User: The target is a bacterial dTDP-4-dehydrorhamnose 3,5-epimerase: MSQGQIHDVLVVPLKKVVNERGHLLEVQRNDDCHFPGFGQVYLTATKPGVVKAWYRHHRQIDQIALAEGTLQLVLYDARDASPTCGMVQEILIDDNQPALVQIPTGIWHGFRAVGNEPALLLHLNTIPYSFEDTDEDRLPSAAPEIPFRWDA

The starting design is a 66-residue minibinder: GPSPTEKALYRIFKEHLHPIQRLADDGVVEEFDAFRKEFRALAAAGDEAGLQDLLPRVEAFLRALQ

In silico complex, binder last:
């Protein structure tokens, strides 16, 4: 399994400001240099140990930020023309390493909530979901096409 | 124009596809997507009897998820 940093995947460190009353985590501004456009924002909660994989888009740029818990995010570059074609990238996100991950088109991605708490994810995508044209390829989490095993 | 049955199926897929894609396990996702493909084929063929058979099967599937 090839591990590394996939071409055009952005891992944007976020600043978490904490005090006795709570915390603030700014996730994205429309004047950020990496802002890809706005289409839809939604939240998901993933129970501990649950895997949600695999997704790929051809027009939509996906962005994921973690609000609570710990997340194992896994990316696979199947783009034939990419300098990192065939590469798998694993990104662990938690309170100590808050990040916004921007996933370009053509990248297979999935995730698992690790630890004892649900992973609460903020999804910031460039295209609103449309049932008529989802722009979403799927493979089962155990799919042999992707050189990563969740049960390993 | 589309029949009342076709309209009912359209509304079901419009309302439920995104939540199922985000929340359900792989088997449930695959089965619901198979229903969606069946719906598209029947609607394209103008097969009203097929649509009338499909609607209660999709409704039963959704009830079983709750």
């Amino acid at each position: 399994m090839s591990q590394g940093q996939i071409h055009d995947v952005l891992v944007v460190p976020l600043k978490k400001v904490v005090n006795e009353r709570g915390h603030l985590l700014e996730v994205q501004r429309n004047d950020d240099c990496h802002f890809p456009g706005f289409g839809q924002v939604y939240l998901t909660a993933t129970k501990p140990g649950v895997v949600k994989a695999w997704y790929r888009h051809h027009r939509q740029i996906d962005q994921i930020a973690l609000a609570e818990g710990t997340l194992q995010l896994v990316l696979y570059d199947a783009r034939d023309a990419s300098p990192t074609c065939g590469m798998v990238q694993e990104i662990l996100i938690d309170d100590n390493q808050p990040a916004l991950v921007q996933i370009p088109t053509g990248i297979w991605h999935g995730f698992r909530a690790v630890g004892n708490e649900p992973a609460l994810l903020l999804h910031l995508n460039t295209i609103p979901y449309s049932f008529e044209d989802t722009d979403e390829d799927r493979l089962p989490s155990a799919a042999p096409e992707i050189p990563f095993r969740w049960d390993a | 124009g589309p029949s009342p049955t076709e309209k009912a199926l359209y509304r079901i897929f419009k309302e439920h596809l995104h939540p199922i894609q985000r929340l359900a396990d792989d088997g449930v996702v695959e089965e619901f997507d198979a229903f969606r493909k069946e719906f598209r084929a029947l609607a394209a063929a103008g097969d009203e009897a097929g649509l009338q058979d499909l609607l209660p099967r999709v409704e039963a599937f959704l009830r079983a998820l709750q």

How does it sit on the target?

Reply: The structures and outcomes here are all predictions, with no measured affinities behind them. The binder's first helix supplies most of the interface. Its Y10, F13, K14 and L17 gather around F131 in a target loop, with Y10 also hydrogen-bonding to target E132 and L17 touching target Y129. Binder H18 and R22 reach target Y42 on a strand, while binder Q21 and the loop residue D26 engage target R138. This design is the first baseline, and each variant is compared with the best design so far.

User: In the first helix, Q21 hydrogen-bonds to target R138. R22 lies against target Y42 and Y55, has a backbone hydrogen bond with K52 and forms a salt bridge with E136, though it sits near the like charge of R138. What does Q21I/R22K do?

Reply: The calculation disfavors it. The variant cannot be placed reliably, so its contacts offer no explanation. Isoleucine lacks glutamine's polar group and lysine has fewer ways to hydrogen-bond than arginine, so either replacement could be responsible.

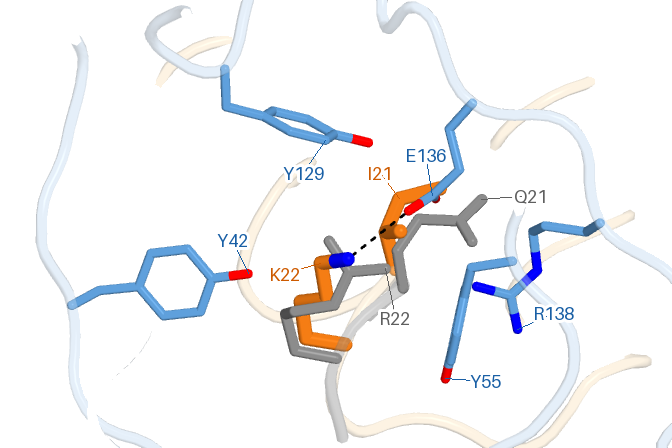
Q21I/R22K, with old side chains in gray, new ones in orange, and target Y42, Y55, Y129, E136 and R138 in blue. These views use one predicted model apiece and draw its polar contacts as dashes; the text counts only contacts that most of the models share.

User: H18, on the same helix, rests against target Y42 and Y129. How does H18Q fare?

Reply: It comes out about level, and the baseline stays. Glutamine keeps the contact with target Y129 and trades Y42 for a hydrogen bond to target Q40. Binder R22 gains a hydrogen bond to target Y42 and moves away from Y55 and R138. The gains and losses seem to cancel.

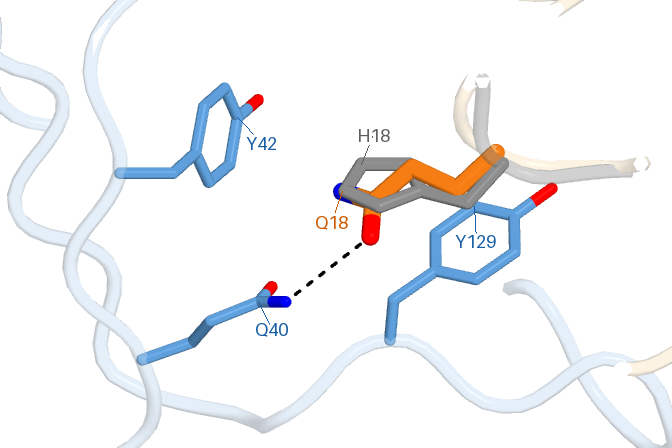
H18Q beside target Q40, Y42 and Y129.

User: And H18L, putting a hydrophobic side chain by those tyrosines?

Reply: The calculation has no real preference, so H18 remains. There is no dependable model of this complex to show what leucine touches.

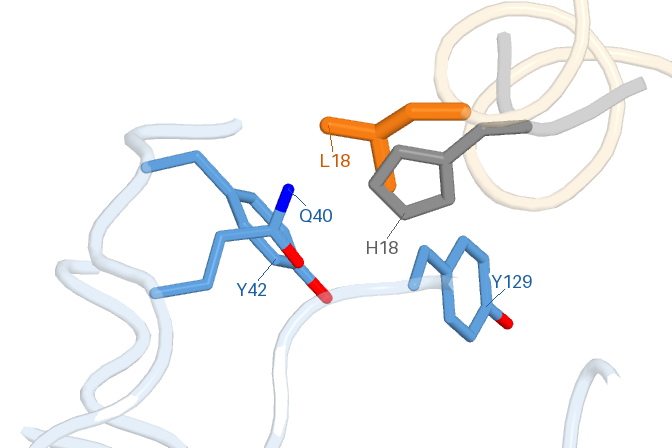
H18L with target Q40, Y42 and Y129.

User: What about R22V, replacing only the arginine that pairs with target E136?

Reply: That variant is disfavored. Its placement is uncertain, but a short, uncharged valine could not form the salt bridge and would probably fall short of the target's tyrosines.

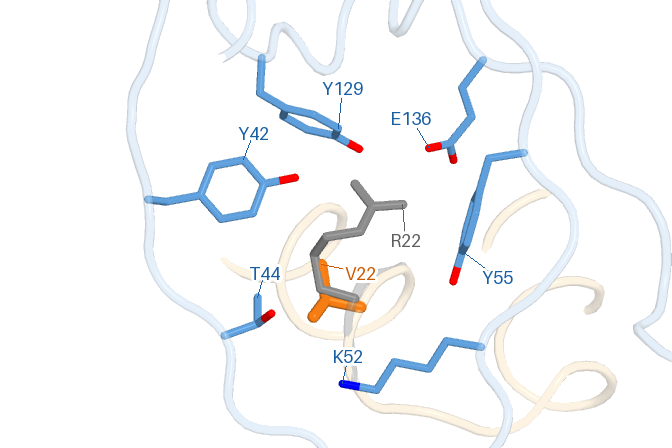
R22V among target Y42, T44, K52, Y55, Y129 and E136.

User: L17, in the first helix, makes nonpolar contact with target Y129 and F131. What happens with L17H?

Reply: It is strongly favored by the calculation and becomes the baseline. Histidine stays against target F131 and hydrogen-bonds to Y129. The binder's second helix also engages: F39 meets target F131, and R40 lies along target E132 and hydrogen-bonds to its backbone. Binder Q21 and R22 lose their hydrogen bonds with target R138 and K52, respectively. A flat ring with polar nitrogens plausibly suits a site offering both aromatic surface and a hydrogen-bond partner, and some of the benefit may come through the second helix.

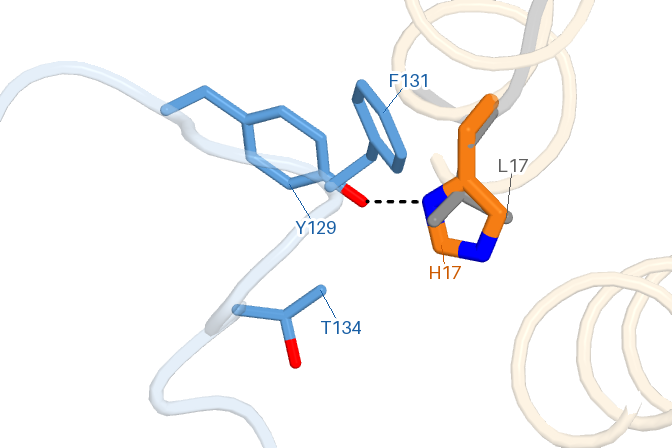
L17H next to target Y129, F131 and T134.

User: With H17 in place, binder H18 still touches target Y42 and Y129. How does H18Q do here?

Reply: It is neither favored nor disfavored, and is not kept. Glutamine again bonds to target Q40 and touches Y129. Binder H17 settles against target Y129 and binder R22 bonds to target Y42, but R22 leaves target Y55 and binder D26 loses its bond to the backbone of target S141. It looks like another even exchange.

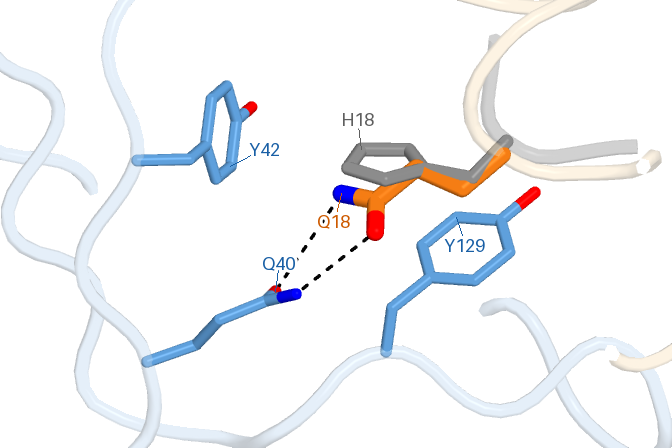
H18Q shown with target Q40, Y42 and Y129.

User: V29, in the second helix, only grazes target R138. What does V29W give?

Reply: A variant that the calculation disfavors. Tryptophan does lie against target R138, and binder H17 gains contact with target Y129, but binder D26 loses its bond to the backbone of target S141. The bulky ring may disturb the neighboring binder loop by more than its new contact is worth.

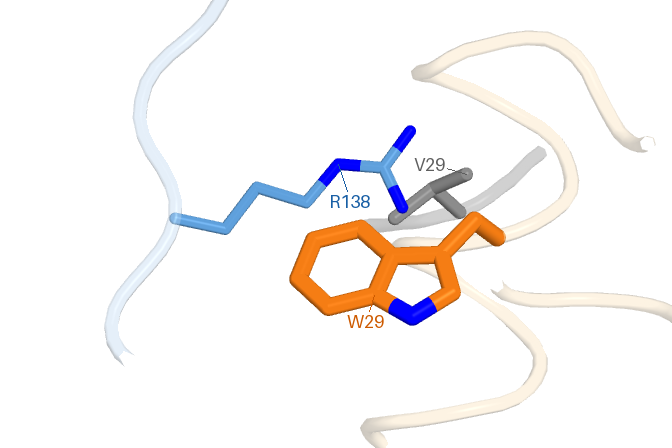
V29W beside target R138.

User: Binder R40, also in the second helix, contacts target E132 and bonds to its backbone. How about R40L?

Reply: The calculation favors it, so the baseline now carries L17H/R40L. Leucine still touches target E132, without the hydrogen bond. The contacts alone do not explain the gain. Perhaps leucine covers the same surface while giving up less freedom of movement than a long, flexible arginine.

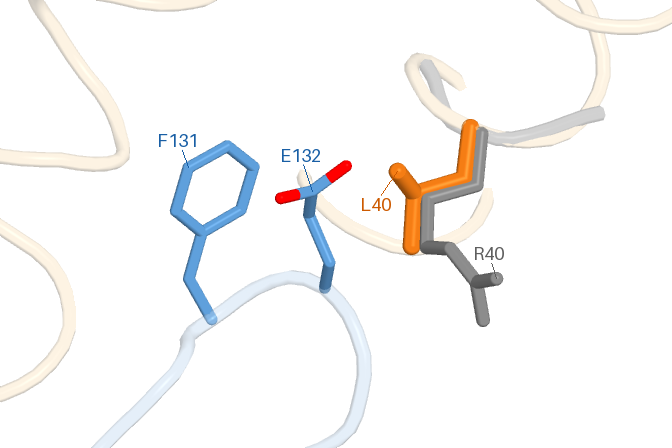
R40L near target F131 and E132.

User: F13, in the first helix, leans on target F131. D26, in the binder loop, touches target P140 and hydrogen-bonds to the side chain and backbone of S141. What comes of F13Y/D26S?

Reply: The pair is strongly disfavored. Tyrosine still meets target F131, but serine has no lasting contact with the target, and binder R22 slips off target Y55. Losing the loop's hydrogen bonds is a plausible cause, though the added hydroxyl at position 13 could also be costly.

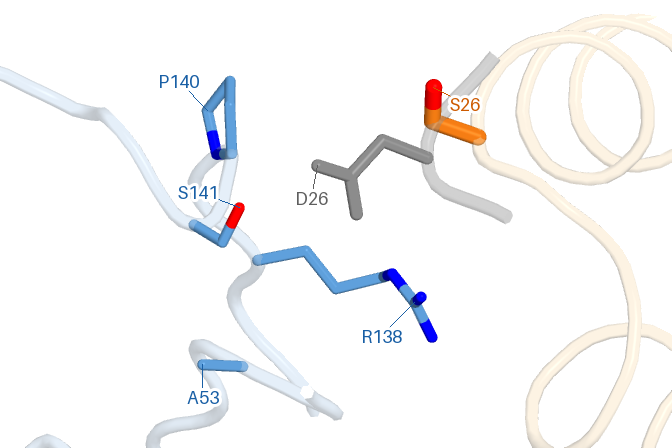
D26S with target A53, R138, P140 and S141.

User: Back at binder H18, against target Y42 and Y129, what is the effect of H18M?

Reply: The result is essentially unchanged, and so is the baseline. Methionine touches both tyrosines and target Q40, while binder R22 gains a bond to target Y42. Position 18 appears to tolerate quite different side chains.

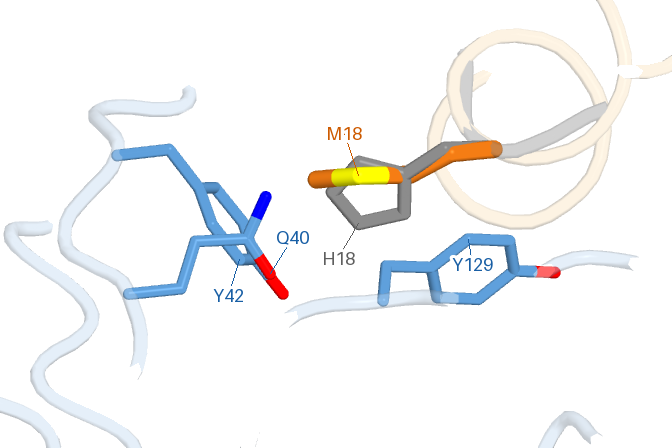
H18M among target Q40, Y42 and Y129.

User: In the second helix, R36 bonds to the backbone of target F131 and lies against F131 and T134. Binder F39 also touches F131. What about R36A/F39P?

Reply: The calculation disfavors this heavily. Neither new residue holds a steady contact. Binder L40 loses target E132 and binder D26 loses a bond to target S141, although binder H17 and Q21 gain contacts with target Y129 and R138. Alanine removes the arginine's reach and proline tends to break helices, so both may contribute.

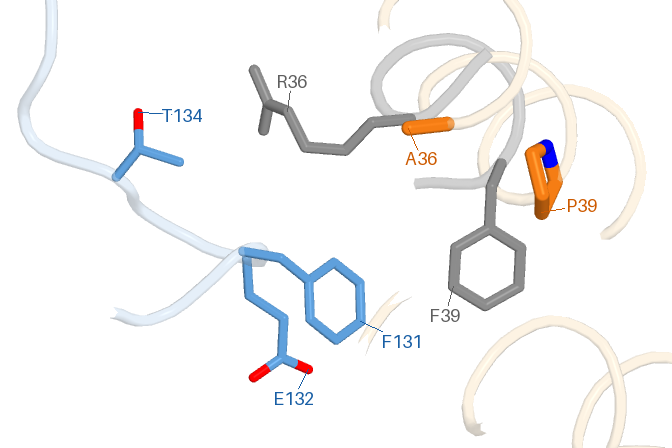
R36A/F39P facing target F131, E132 and T134.

User: Binder H18 sits by target Y42 and Y129, and binder V29 brushes target R138. How does H18Q/V29D compare?

Reply: It is favored by the calculation, and both replacements join the baseline. Aspartate forms a salt bridge with target R138, while glutamine bonds to target Q40 and touches Y129. Binder Q21 gains a backbone hydrogen bond with target Y55, binder R22 swaps its packing against target Y42 and Y55 for a bond to Y42, and binder D26 eases off target P140. Since H18Q was neutral on earlier baselines, the new charge pair is the likelier source, but V29D is not seen alone.

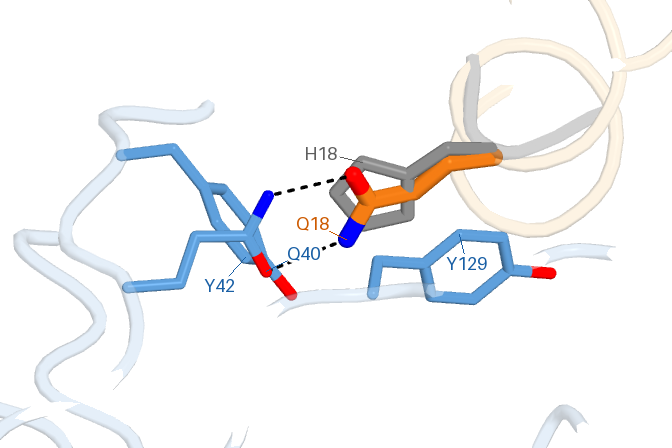
H18Q alongside target Q40, Y42 and Y129.

User: Now binder Q18 bonds to target Q40 and touches Y129, and binder L40 rests on target E132. What does Q18H/L40A do?

Reply: It is disfavored by a wide margin. Histidine returns to target Y42 and Y129, and binder R22 resumes its earlier packing in place of its bond to Y42. Alanine makes no stable contact. Given the tolerance at position 18, the shortened side chain at 40 is the main suspect, though the pair does not prove it.

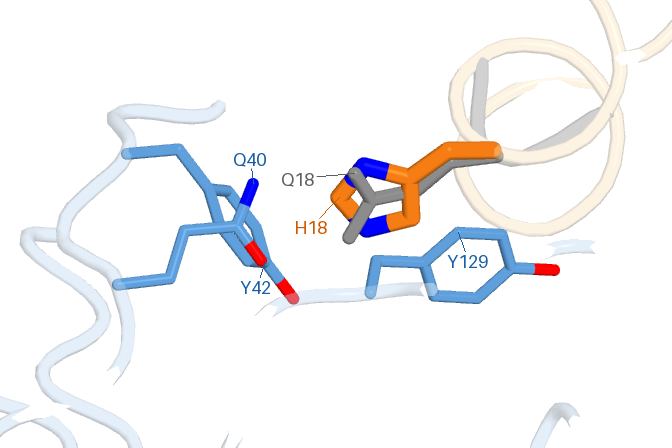
Q18H near target Q40, Y42 and Y129.

User: In this baseline, R22 hydrogen-bonds to target Y42 and pairs with E136. What happens with R22M?

Reply: The calculation disfavors methionine. It only skims target Y42, T44 and K52. Binder Q21 also loses its backbone bond with target Y55, and binder R36 loses target T134. Taken with R22V, this suggests that length is not enough and that the charged, hydrogen-bonding tip matters.

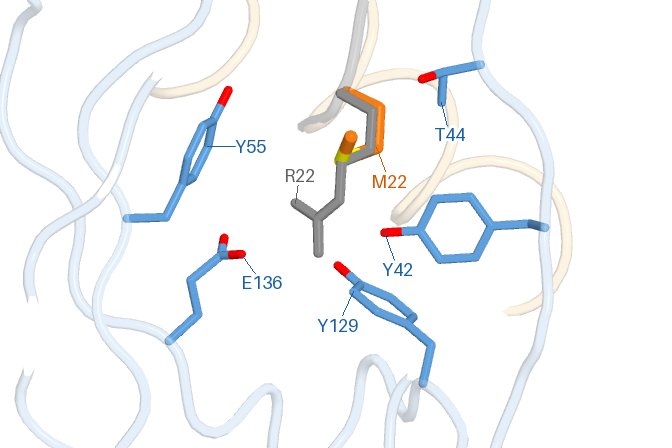
R22M with target Y42, T44, Y55, Y129 and E136.

User: Binder R36 spans target F131 and T134 and bonds to the F131 backbone. How does R36H fare?

Reply: It is strongly disfavored. Histidine keeps both the backbone bond and the contact with target F131, but misses T134, and binder L40 comes away from target E132. The hydrogen bond alone seems insufficient, and arginine's reach may help seat the second helix.

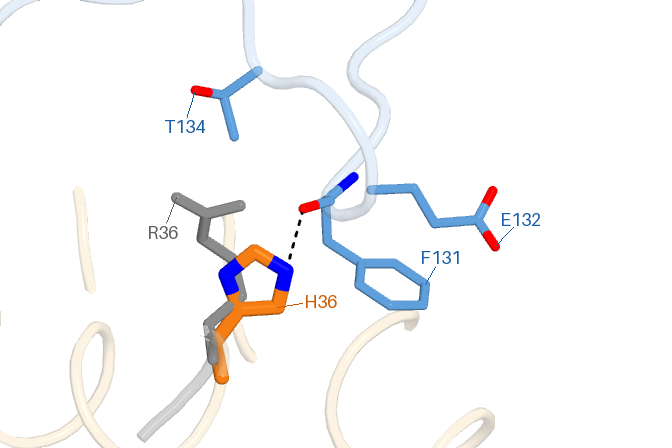
R36H beside target F131, E132 and T134.

User: And R36Y, replacing that same arginine with a larger ring?

Reply: The calculation strongly disfavors this too. Tyrosine touches target F131 and E132, with neither the backbone bond nor the T134 contact. Binder F39 and L40 lose their hold on the target loop, which again suggests that a ring here unsettles the helix.

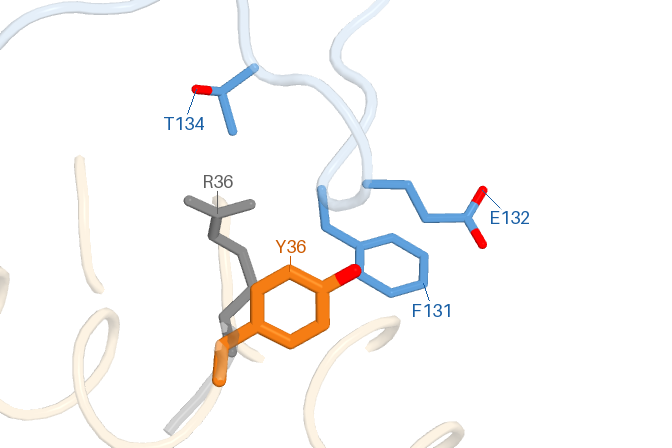
R36Y against target F131, E132 and T134.

User: Binder L40 touches target E132. What is the result of L40Y?

Reply: Tyrosine is sharply disfavored. It reaches both F131 and E132 on the target, but binder F39 loses target F131 and binder R36 loses target T134. The larger side chain probably makes its contact at its neighbors' expense.

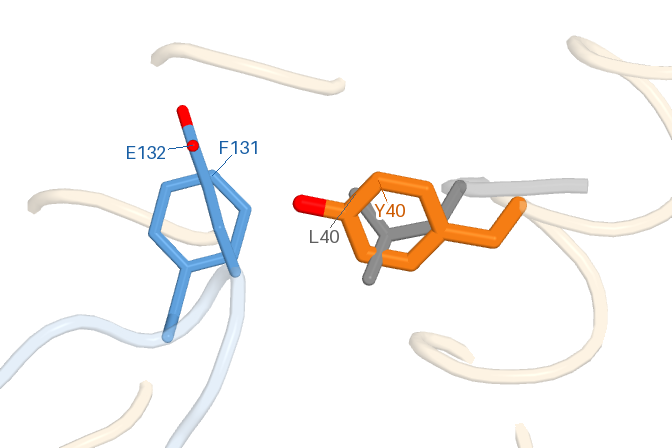
L40Y next to target F131 and E132.

User: Binder F13 rests on target F131, and binder D26 now has only glancing contact with target A53, P140 and S141. What about F13P/D26N?

Reply: The calculation strongly disfavors the pair, and gives no trustworthy arrangement of the complex. Proline could distort the first helix where it meets target F131, but the effect of removing the charge at position 26 cannot be separated from that.

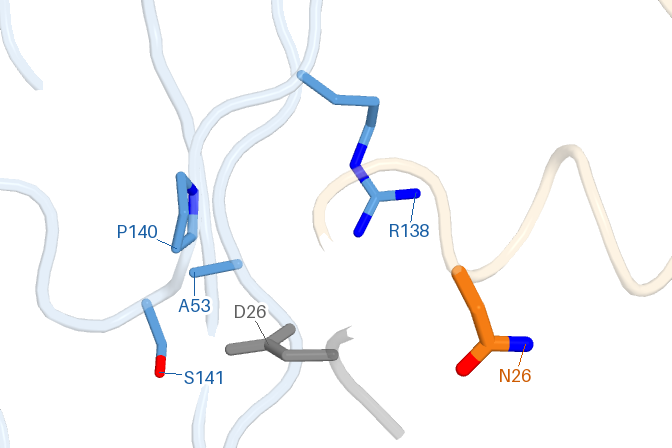
D26N, with the variant laid onto the baseline's pose, near target A53, R138, P140 and S141.

User: With binder F13 on target F131 and binder D29 paired with target R138, how does F13Y/D29W do?

Reply: It is disfavored, and the baseline stands. Tyrosine keeps the F131 contact, while tryptophan lies across target R138 and L139 in place of the salt bridge. Binder D26 regains target P140, but binder Q21 loses its backbone bond with target Y55 and binder R36 loses target T134. Bulk at position 29 is a reasonable suspect, as with V29W, although F13Y may share the blame.

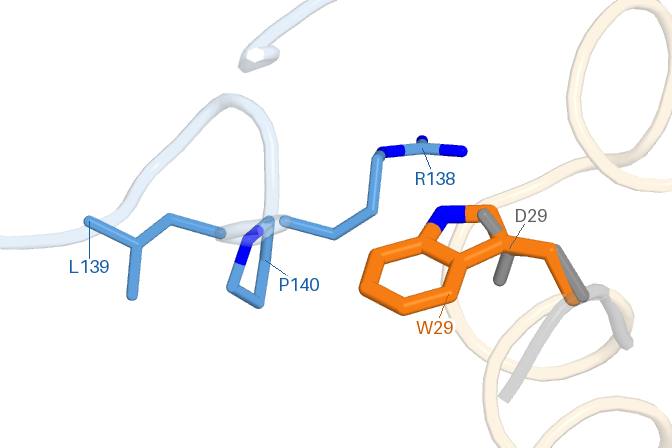
D29W with target R138, L139 and P140.

User: Which design is best overall?

Reply: The one carrying L17H/H18Q/V29D/R40L. The calculation strongly favors it over the start, and its interface is predicted with confidence. Its sequence is: GPSPTEKALYRIFKEHHQPIQRLADDGVDEEFDAFRKEFLALAAAGDEAGLQDLLPRVEAFLRALQ

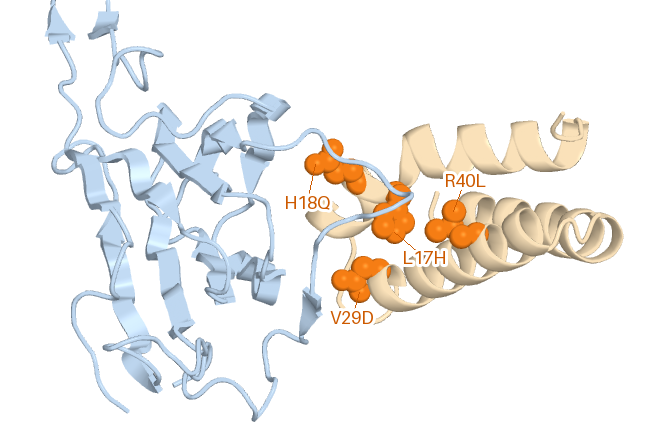
The whole final complex, with the target in pale blue, the binder in pale orange and the side chains of L17H/H18Q/V29D/R40L as orange spheres.

User: What does this target want from a binder?

Reply: The predictions favor surrounding target F131 from both helices, using binder Y10, F13, K14, H17, R36 and F39. At position 17 they prefer histidine to leucine, probably because it can touch F131 while bonding to target Y129. At 36 they prefer arginine, which reaches both the F131 backbone and target T134. At 40 they prefer a medium-sized nonpolar side chain, leucine, against target E132, which also takes a hydrogen bond from binder Y10.

Across the rest of the site they favor complementary charges: binder R22 for target E136 and, on the evidence of a paired replacement, binder D29 for target R138. Binder Q21 also hydrogen-bonds to R138 in the final model. Position 18 is permissive, with histidine, glutamine, leucine and methionine faring about alike.

They argue against nonpolar replacements at binder position 22, tryptophan at 29, rings at 36 and tyrosine at 40. Variants with proline in a helix, tyrosine at 13, isoleucine at 21, lysine at 22, alanine at 36 or 40, or serine or asparagine at 26 are also disfavored, though these appear only in pairs. In these models, a larger side chain that adds a contact is a poor trade when its neighbors lose theirs.